# Mutations in a minibinder against ribonuclease P protein

The target is the ribonuclease P protein component from Coxiellaceae.

Target sequence: MSSGFSKNYRIRTTTEFQNVYSGHQFFSGHYYLFYYQNNNFGYPRLGVVAGKKSLKKATTRSCVRRIVKENFRILKYCLPPLDIVFIAKAQSKKASKKVLHACVSQLFRRLITCKIRKTYAEI

Starting binder sequence: MSEIHEAIARRIERLAEDGSPAGRRARIAMLAAVSVAEQNEDDEDEERGEMLSELTVMILEALLGKNYESGYQQ

This is the structural model for those sequences.
């Protein structure tokens, strides 16, 4: 049995999504709605939601999902052990790839910076 | 298919109007179920994919208000 590397980092079940949403920790950014919740796995996990009504073109949906996944892959070793869900907003179809990358990277880095500062404050 | 979609949408609308803690839990459970379906790759059934996306928007509006797109943190 392979490790299922991408499988381990994905939020997959209704119960898992429900746990994230029920914690009520979210930020409504210009292009993405962003939920997060501490988990007990010791590593971060990701869910990315992009619907056909908000984003009519399949290429657009693929693009907005890919941008989030690429930034997560780059930053996952620095991210705290959170379950993280992005929900793409209709406005994201109007943004360039460069703008979306900057937005997503900044959101992930907020989580990294917050955890680092909290750890230092406790020392 | 559209008749089934309309029936599901009406049920979601009734759940959205229920302001009780049980109603809020139901909306969160529905959002979670739709999120699982919408996280997977594009649905070959165009009509079903559009229905799931419409339900997501309806539920988010019910949870966060119609101005959730304005960008705020709770």

All structures and binding outcomes here are computed predictions, and none has been measured experimentally.

1. The Asp42Pro variant's predicted affinity seems about the same as that of the starting design, which remains the template, the best design so far. The binder's loop aspartate forms salt bridges with target Arg61 and Arg65, whereas proline only grazes target Lys52. Binder Glu46 also loses its bridge to that lysine, so these charge pairs appear to add little overall.

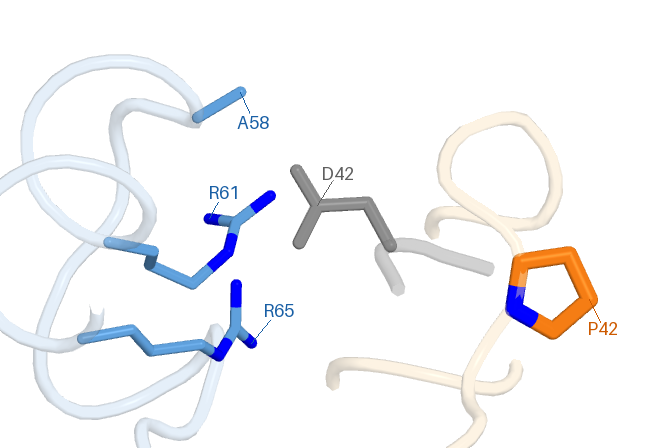
Asp42Pro near target Ala58, Arg61 and Arg65, with the old side chain gray, the new one orange and target residues blue. The close-ups each come from a single predicted structure, whose polar contacts are dashed; the discussion ignores those that don't recur across predictions.

2. For the Glu50Arg and Glu69Gln variant, predicted affinity stays about level with the template's. Binder position 50, in helix 3, only skims the target with either charge. Gln69 gives up the glutamate's hydrogen bonds to target Lys89 and Gln91, while binder Tyr68 gains a possibly compensating contact with target Leu33. Neither mutation is kept.

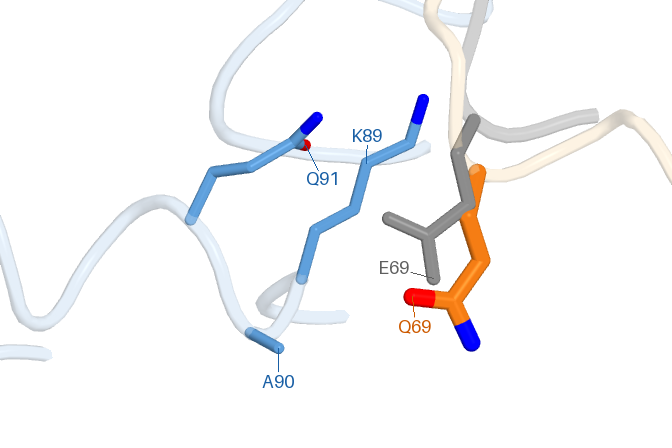
Glu69Gln beside target Lys89, Ala90 and Gln91.

3. Grafting Gln73Ser onto the template leaves its modelled grip essentially unchanged. Both residues rest against target Phe27 from the binder's C-terminal loop, suggesting that this contact does not need a long side chain. Gln73 stays.

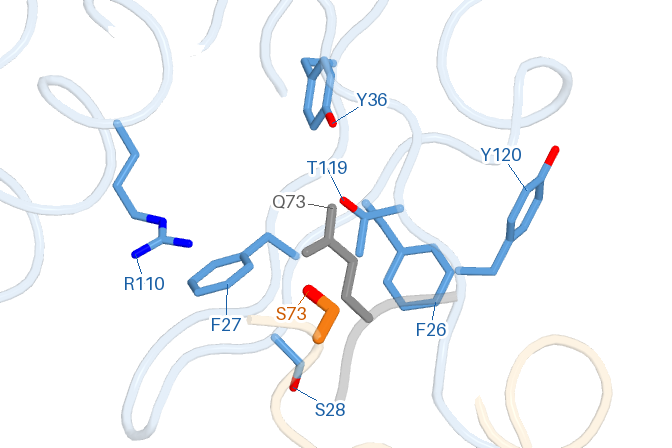
Gln73Ser with target Phe26, Phe27 and Ser28.

4. As a variant of the template, the combination of Glu38Gln, Gln39Trp and Glu50Arg is a stronger predicted binder and becomes the new template. In helix 2, Trp39 preserves the glutamine's contacts with target Phe17 and Gly47 and its hydrogen bond to the Ile11 backbone. It trades a hydrogen bond to target Val48 for packing, and adds packing and a backbone hydrogen bond with target Arg10. Gln38 stays against target Val49 but loses a backbone hydrogen bond to Arg65, and binder Arg50 remains peripheral. The large indole plausibly fills this partly nonpolar site better, although no variant isolates it.

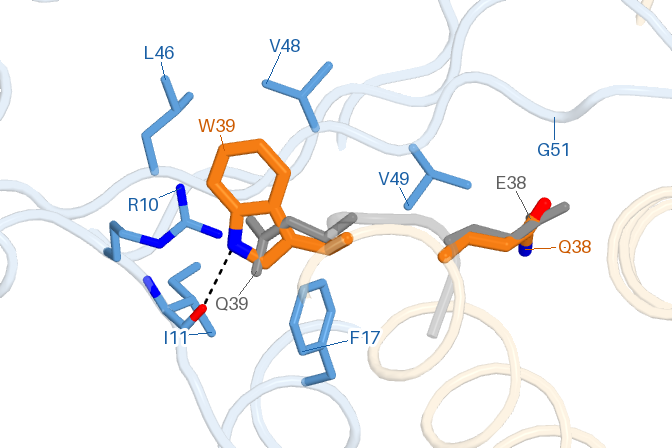
Gln39Trp and Glu38Gln among target Arg10, Ile11, Phe17, Val48 and Val49.

5. Put simply, Ala33Leu, Val36Leu and Trp39Ile are predicted to make the binder stick far less tightly, and are discarded. The variant cannot be placed reliably, so its contacts are unknown. In the template, Ala33 lies just within reach of target Thr14, and Val36 meets target Thr13, Thr14 and Phe17. Leucines may crowd that surface, while isoleucine lacks the indole's reach and hydrogen bond donor.

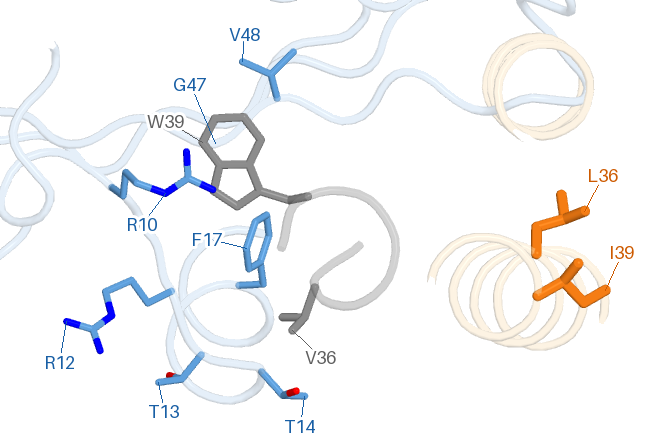
Trp39Ile and Val36Leu laid onto the template's pose, near target Arg10, Thr13, Thr14 and Phe17.

6. With Gln73Ser in place, the binder appears to match the template in predicted affinity, and the template stands. Gln73 here leans on target Phe26, while serine finds no lasting partner. Elsewhere, binder Trp39 gains contacts with target Arg65 and Lys69, and binder Glu46 loses its salt bridge to target Lys52, without evident net effect.

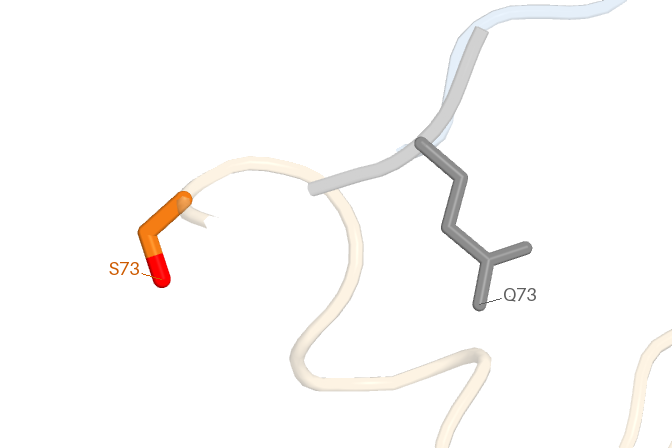
Gln73Ser, with the old binder laid onto the new pose and no target residue close enough to draw.

7. The variant with Val36Pro, Ser53Asp and Gly71Arg seemingly has much lower predicted affinity than the template. It has no dependable placement and is dropped. Proline probably distorts helix 2 where valine meets target Phe17. Binder Ser53, in helix 3, nestles against target Gly51 to Lys53 and hydrogen bonds to their backbone, a setting that may suit aspartate poorly. Binder Gly71 makes a backbone hydrogen bond to target Ser28. This step cannot separate the three effects.

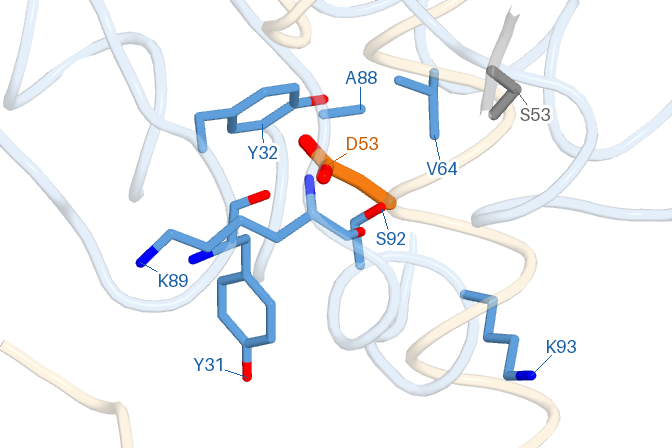
Ser53Asp laid onto the template's pose, with target residues including Tyr31, Tyr32 and Lys89.

8. For the Ala32Leu, Glu69Ala and Gln74Met variant, predicted affinity falls sharply, and the template is retained. The new binding geometry is uncertain. Binder Ala32 fits against target Thr14, Phe17 and Gln18, where leucine may be too large. That seems a likelier cause than the loop mutations, since Glu69 bonds to target Lys89 through its own backbone and binder Gln74 hardly reaches the target.

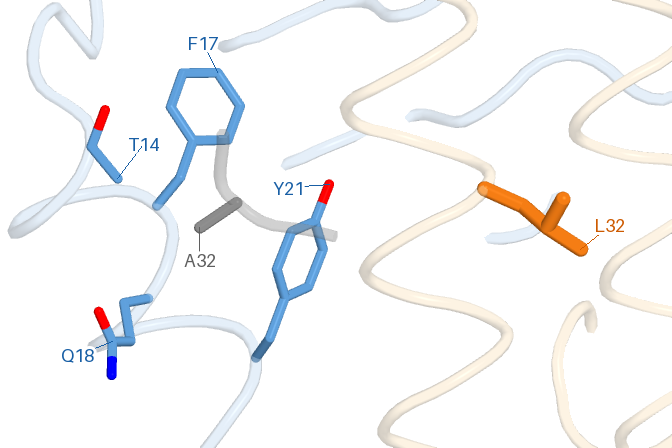
Ala32Leu laid onto the template's pose, facing target Thr14, Phe17, Gln18 and Tyr21.

9. Grafting Tyr68Met and Gly71Glu onto the template loosens its predicted grip, so neither is kept. Binder Tyr68 contacts target Leu33 and makes backbone hydrogen bonds to target Ser28 and Lys89, and binder Gly71 also bonds to that serine. Neither replacement holds a contact, the binder shifts, and its Asp43 loses a hydrogen bond to target Lys52. The loop may therefore help to position the binder.

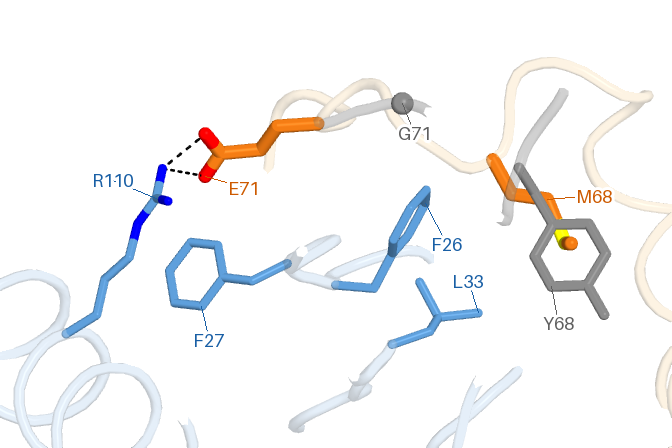
Tyr68Met and Gly71Glu near target Phe26, Phe27, Leu33 and Arg110.

10. As a variant of the template, Gly71Arg alone is a stronger predicted binder and is carried forward. The contacts do not explain why: arginine loses the glycine's hydrogen bond and only brushes target Ser28 and Lys89. Binder Trp39 gains contact with target Lys69, but did so without improvement in steps 6 and 9. The result points to Val36Pro or Ser53Asp as the problem in step 7.

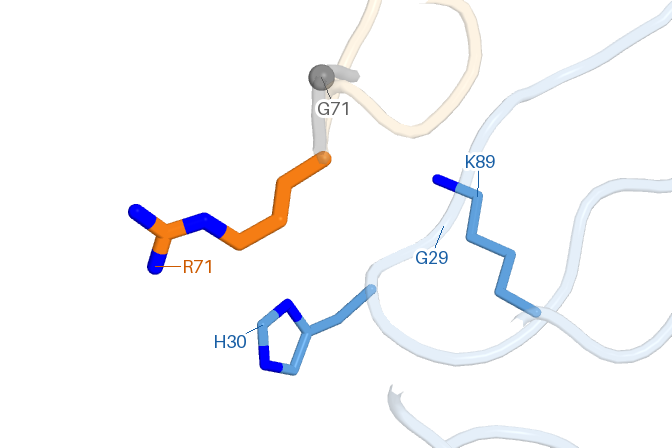
Gly71Arg near target Gly29, His30 and Lys89.

11. Together, Ala32Met, Val36Ala and Val57Glu make the binder stick far less tightly in the prediction, and are rejected. No trustworthy complex emerges. Methionine, like leucine earlier, may overfill the space that Ala32 occupies against target Thr14, Phe17 and Gln18. Ala36 shortens a neighbouring contact residue, and Glu57 puts a charge where valine lies against target Gly51, which could be costly to bury.

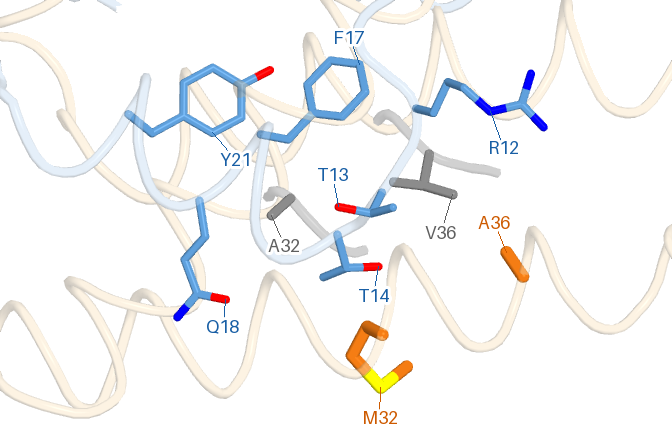
Ala32Met and Val36Ala laid onto the template's pose, opposite target Thr13, Thr14, Phe17 and Gln18.

12. With Glu44Met and Ser53Asp in place, the binder is predicted to underperform the template by a wide margin. Its position is unresolved, and both mutations are dropped. Binder Glu44 only grazes target Ala58, whereas Ser53 hydrogen bonds to the backbone of target Ala50 and Lys52. Aspartate is larger, charged and unable to replace a hydroxyl as a donor, making it the likelier cause, consistent with step 7.

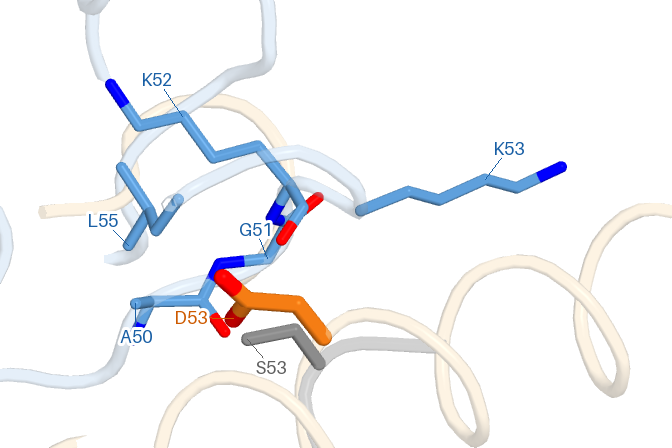
Ser53Asp laid onto the template's pose, beside target Ala50, Gly51, Lys52 and Lys53.

13. The Gln73Ser variant's computed affinity seems about the same as that of the template, which stays. Glutamine now makes only glancing contacts, while serine sits against target Phe27 and Ser28 and hydrogen bonds to the latter's backbone. Added contacts near the binder's end need not improve the prediction.

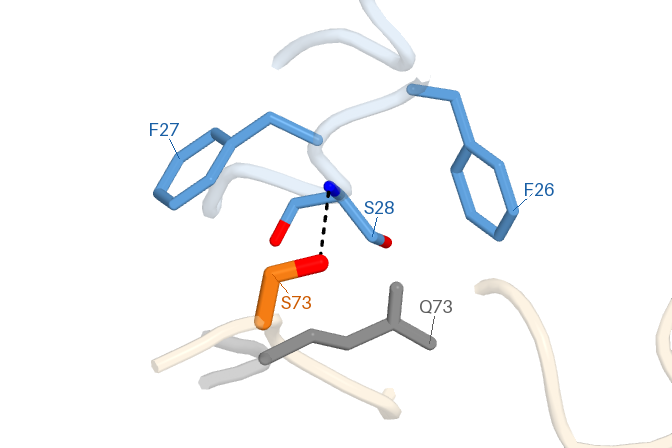
Gln73Ser alongside target Phe26, Phe27 and Ser28.

14. For the Ser35Asp, Leu63Val and Glu69Phe variant, expected affinity falls steeply. It yields no reliable arrangement and is discarded. Binder Ser35 lies against target Phe17 and Tyr21 and hydrogen bonds to the tyrosine, and a carboxylate is probably unfavorable against these rings. Binder Leu63 has no persistent target contact, but replacing Glu69 could also disturb its hydrogen bonds to target Lys89 and Ala90.

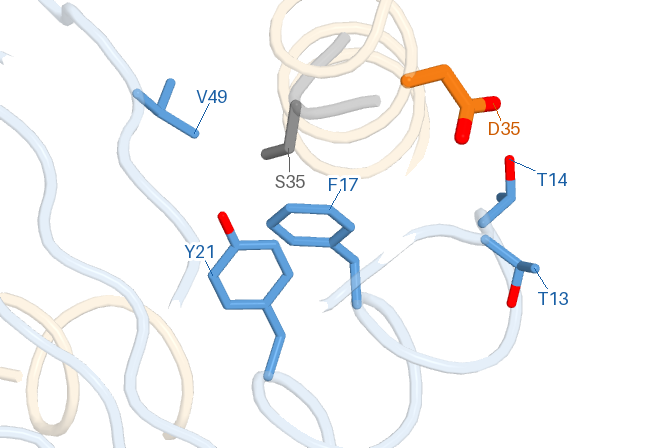
Ser35Asp laid onto the template's pose, near target Phe17, Tyr21 and Val49.

15. Grafting Ile28Tyr, Leu31Trp and Ser70His onto the template greatly loosens its modelled grip, and none is kept. In the template, Ile28 and Leu31 both press on target Tyr21, with Ile28 also reaching target Gln18, while binder Ser70 has no regular partner. The variant's contacts cannot be established, but two bulky aromatic rings may hold helix 2 away from the target helix.

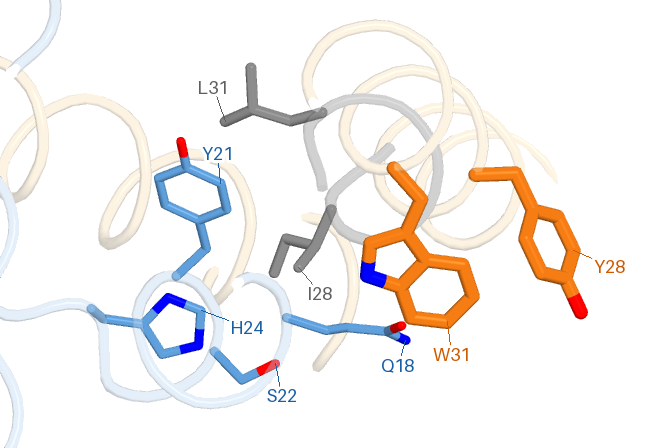
Leu31Trp and Ile28Tyr laid onto the template's pose, by target Gln18, Tyr21, Ser22 and His24.

16. As a variant of the template, Val36Ala with Glu41Asn is a stronger predicted binder and replaces it. Ala36 keeps the contact with target Phe17 but releases Thr13 and Thr14, and binder position 41 has no stable contact before or after. Binder Ala32, Gln38 and Glu46 gain contacts with target Tyr21, Ala50 and Ala58, respectively. The smaller side chain may let helix 2 settle closer, although Glu41Asn could contribute. The loss in step 11 now seems more attributable to Ala32Met or Val57Glu.

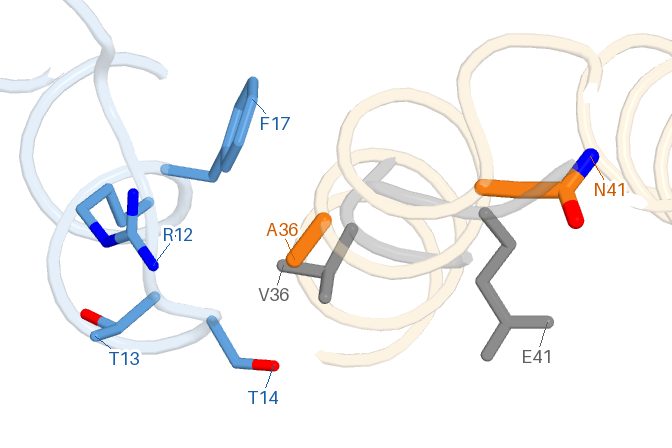
Val36Ala and Glu41Asn with target Arg12, Thr13, Thr14 and Phe17.

17. In short, Asn40Asp, Gly49Ser and Leu60Gln are predicted to make the binder stick much less tightly, and are rejected. Asp40 loses the asparagine's hydrogen bond to the backbone of target Arg12. Gln60 exchanges leucine's nonpolar contacts with target Leu33 and Ile87 for a hydrogen bond to target Tyr35. Binder Ser49 gains a hydrogen bond to target Arg61, and binder Asp42 a salt bridge to target Lys69, while binder Ser53 and Gln73 lose bonds to the target backbone. The new polar contacts apparently cannot repay these losses.

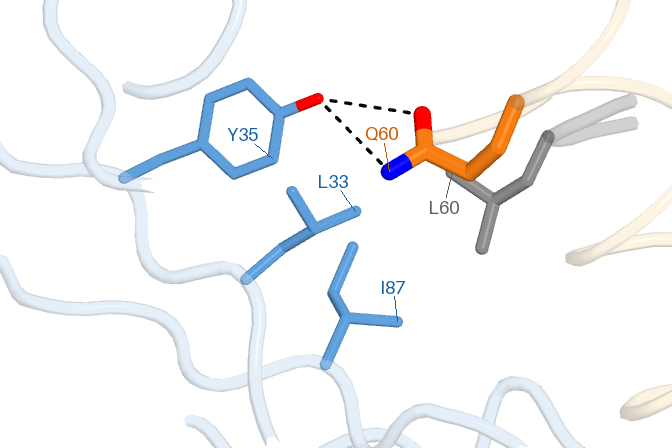
Leu60Gln among target Leu33, Tyr35 and Ile87.

18. With Ile59Leu and Gln73Ser in place, the binder appears to match the template's predicted affinity, and neither is adopted. Binder position 59, in helix 3, has no consistent target contact with either side chain. Ser73 reproduces the glutamine's contact with target Phe27 and its hydrogen bonds to the Ser28 backbone, so little changes.

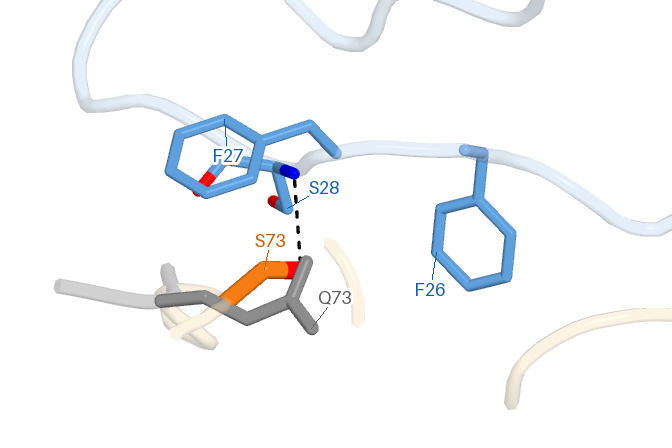
Gln73Ser next to target Phe26, Phe27 and Ser28.

19. Seemingly, the Gln73Asp variant's predicted affinity is about the same as that of the template, which is retained. Aspartate preserves the contacts with target Phe27 and Ser28, again suggesting a tolerant position. Binder Glu69 gains contact with target Lys52, while binder Ser53 loses its hydrogen bond to that residue and binder Val57 parts from target Lys53.

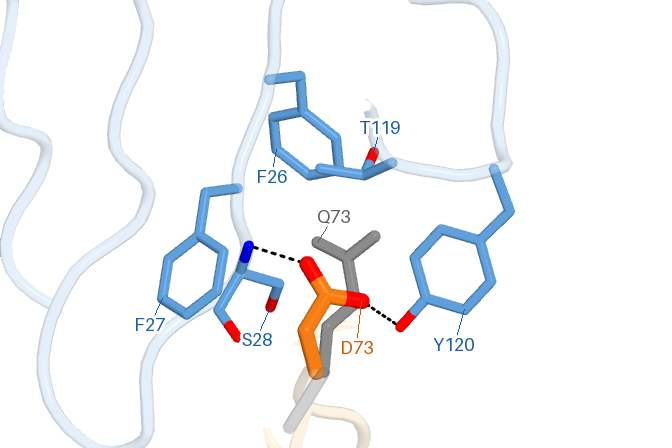
Gln73Asp with target Phe26, Phe27, Ser28, Thr119 and Tyr120.

The best design is the template from step 16, carrying Val36Ala, Glu38Gln, Gln39Trp, Glu41Asn, Glu50Arg and Gly71Arg. It is predicted to bind far better than the starting design, and its interface is modelled with confidence.

Final binder sequence: MSEIHEAIARRIERLAEDGSPAGRRARIAMLAAVSAAQWNNDDEDEERGRMLSELTVMILEALLGKNYESRYQQ

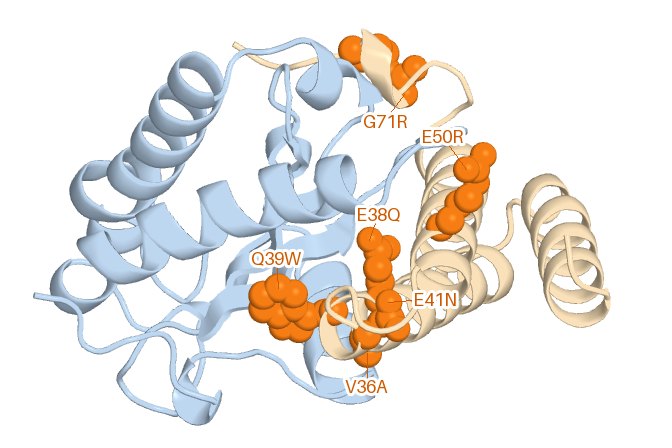
The final complex, with the target pale blue, the binder pale orange and side chains that differ from the start as orange spheres.

The predictions favor a binder whose helix 2 combines one large anchor with a row of small residues. Trp39 reaches among target Phe5, Arg10, Phe17, Leu46 to Val48, Arg65 and Lys69, and hydrogen bonds to the target backbone. Small, uncharged Ala32, Ser35 and Ala36 face target Phe17, with aliphatic Ile28 and Leu31 against target Tyr21. Binder Gln38 and Asn40 supply hydrogen bonds to the target backbone. In helix 3, the favored residues are a small hydroxyl at 53, nonpolar Val57 beside target Gly51, and Leu60 against target Leu33 and Ile87. In the binder's C-terminal loop, the predictions favor Tyr68 and Arg71, while position 73 accepts glutamine, serine or aspartate.

The predictions disfavor variants with added bulk at binder positions 28, 31 or 32, acidic residues at 35, 40, 53 or 57, proline at 36, isoleucine at 39 or a polar residue at 60. These warnings are inferred from combined mutations, and among the gains only Gly71Arg is shown to help on its own.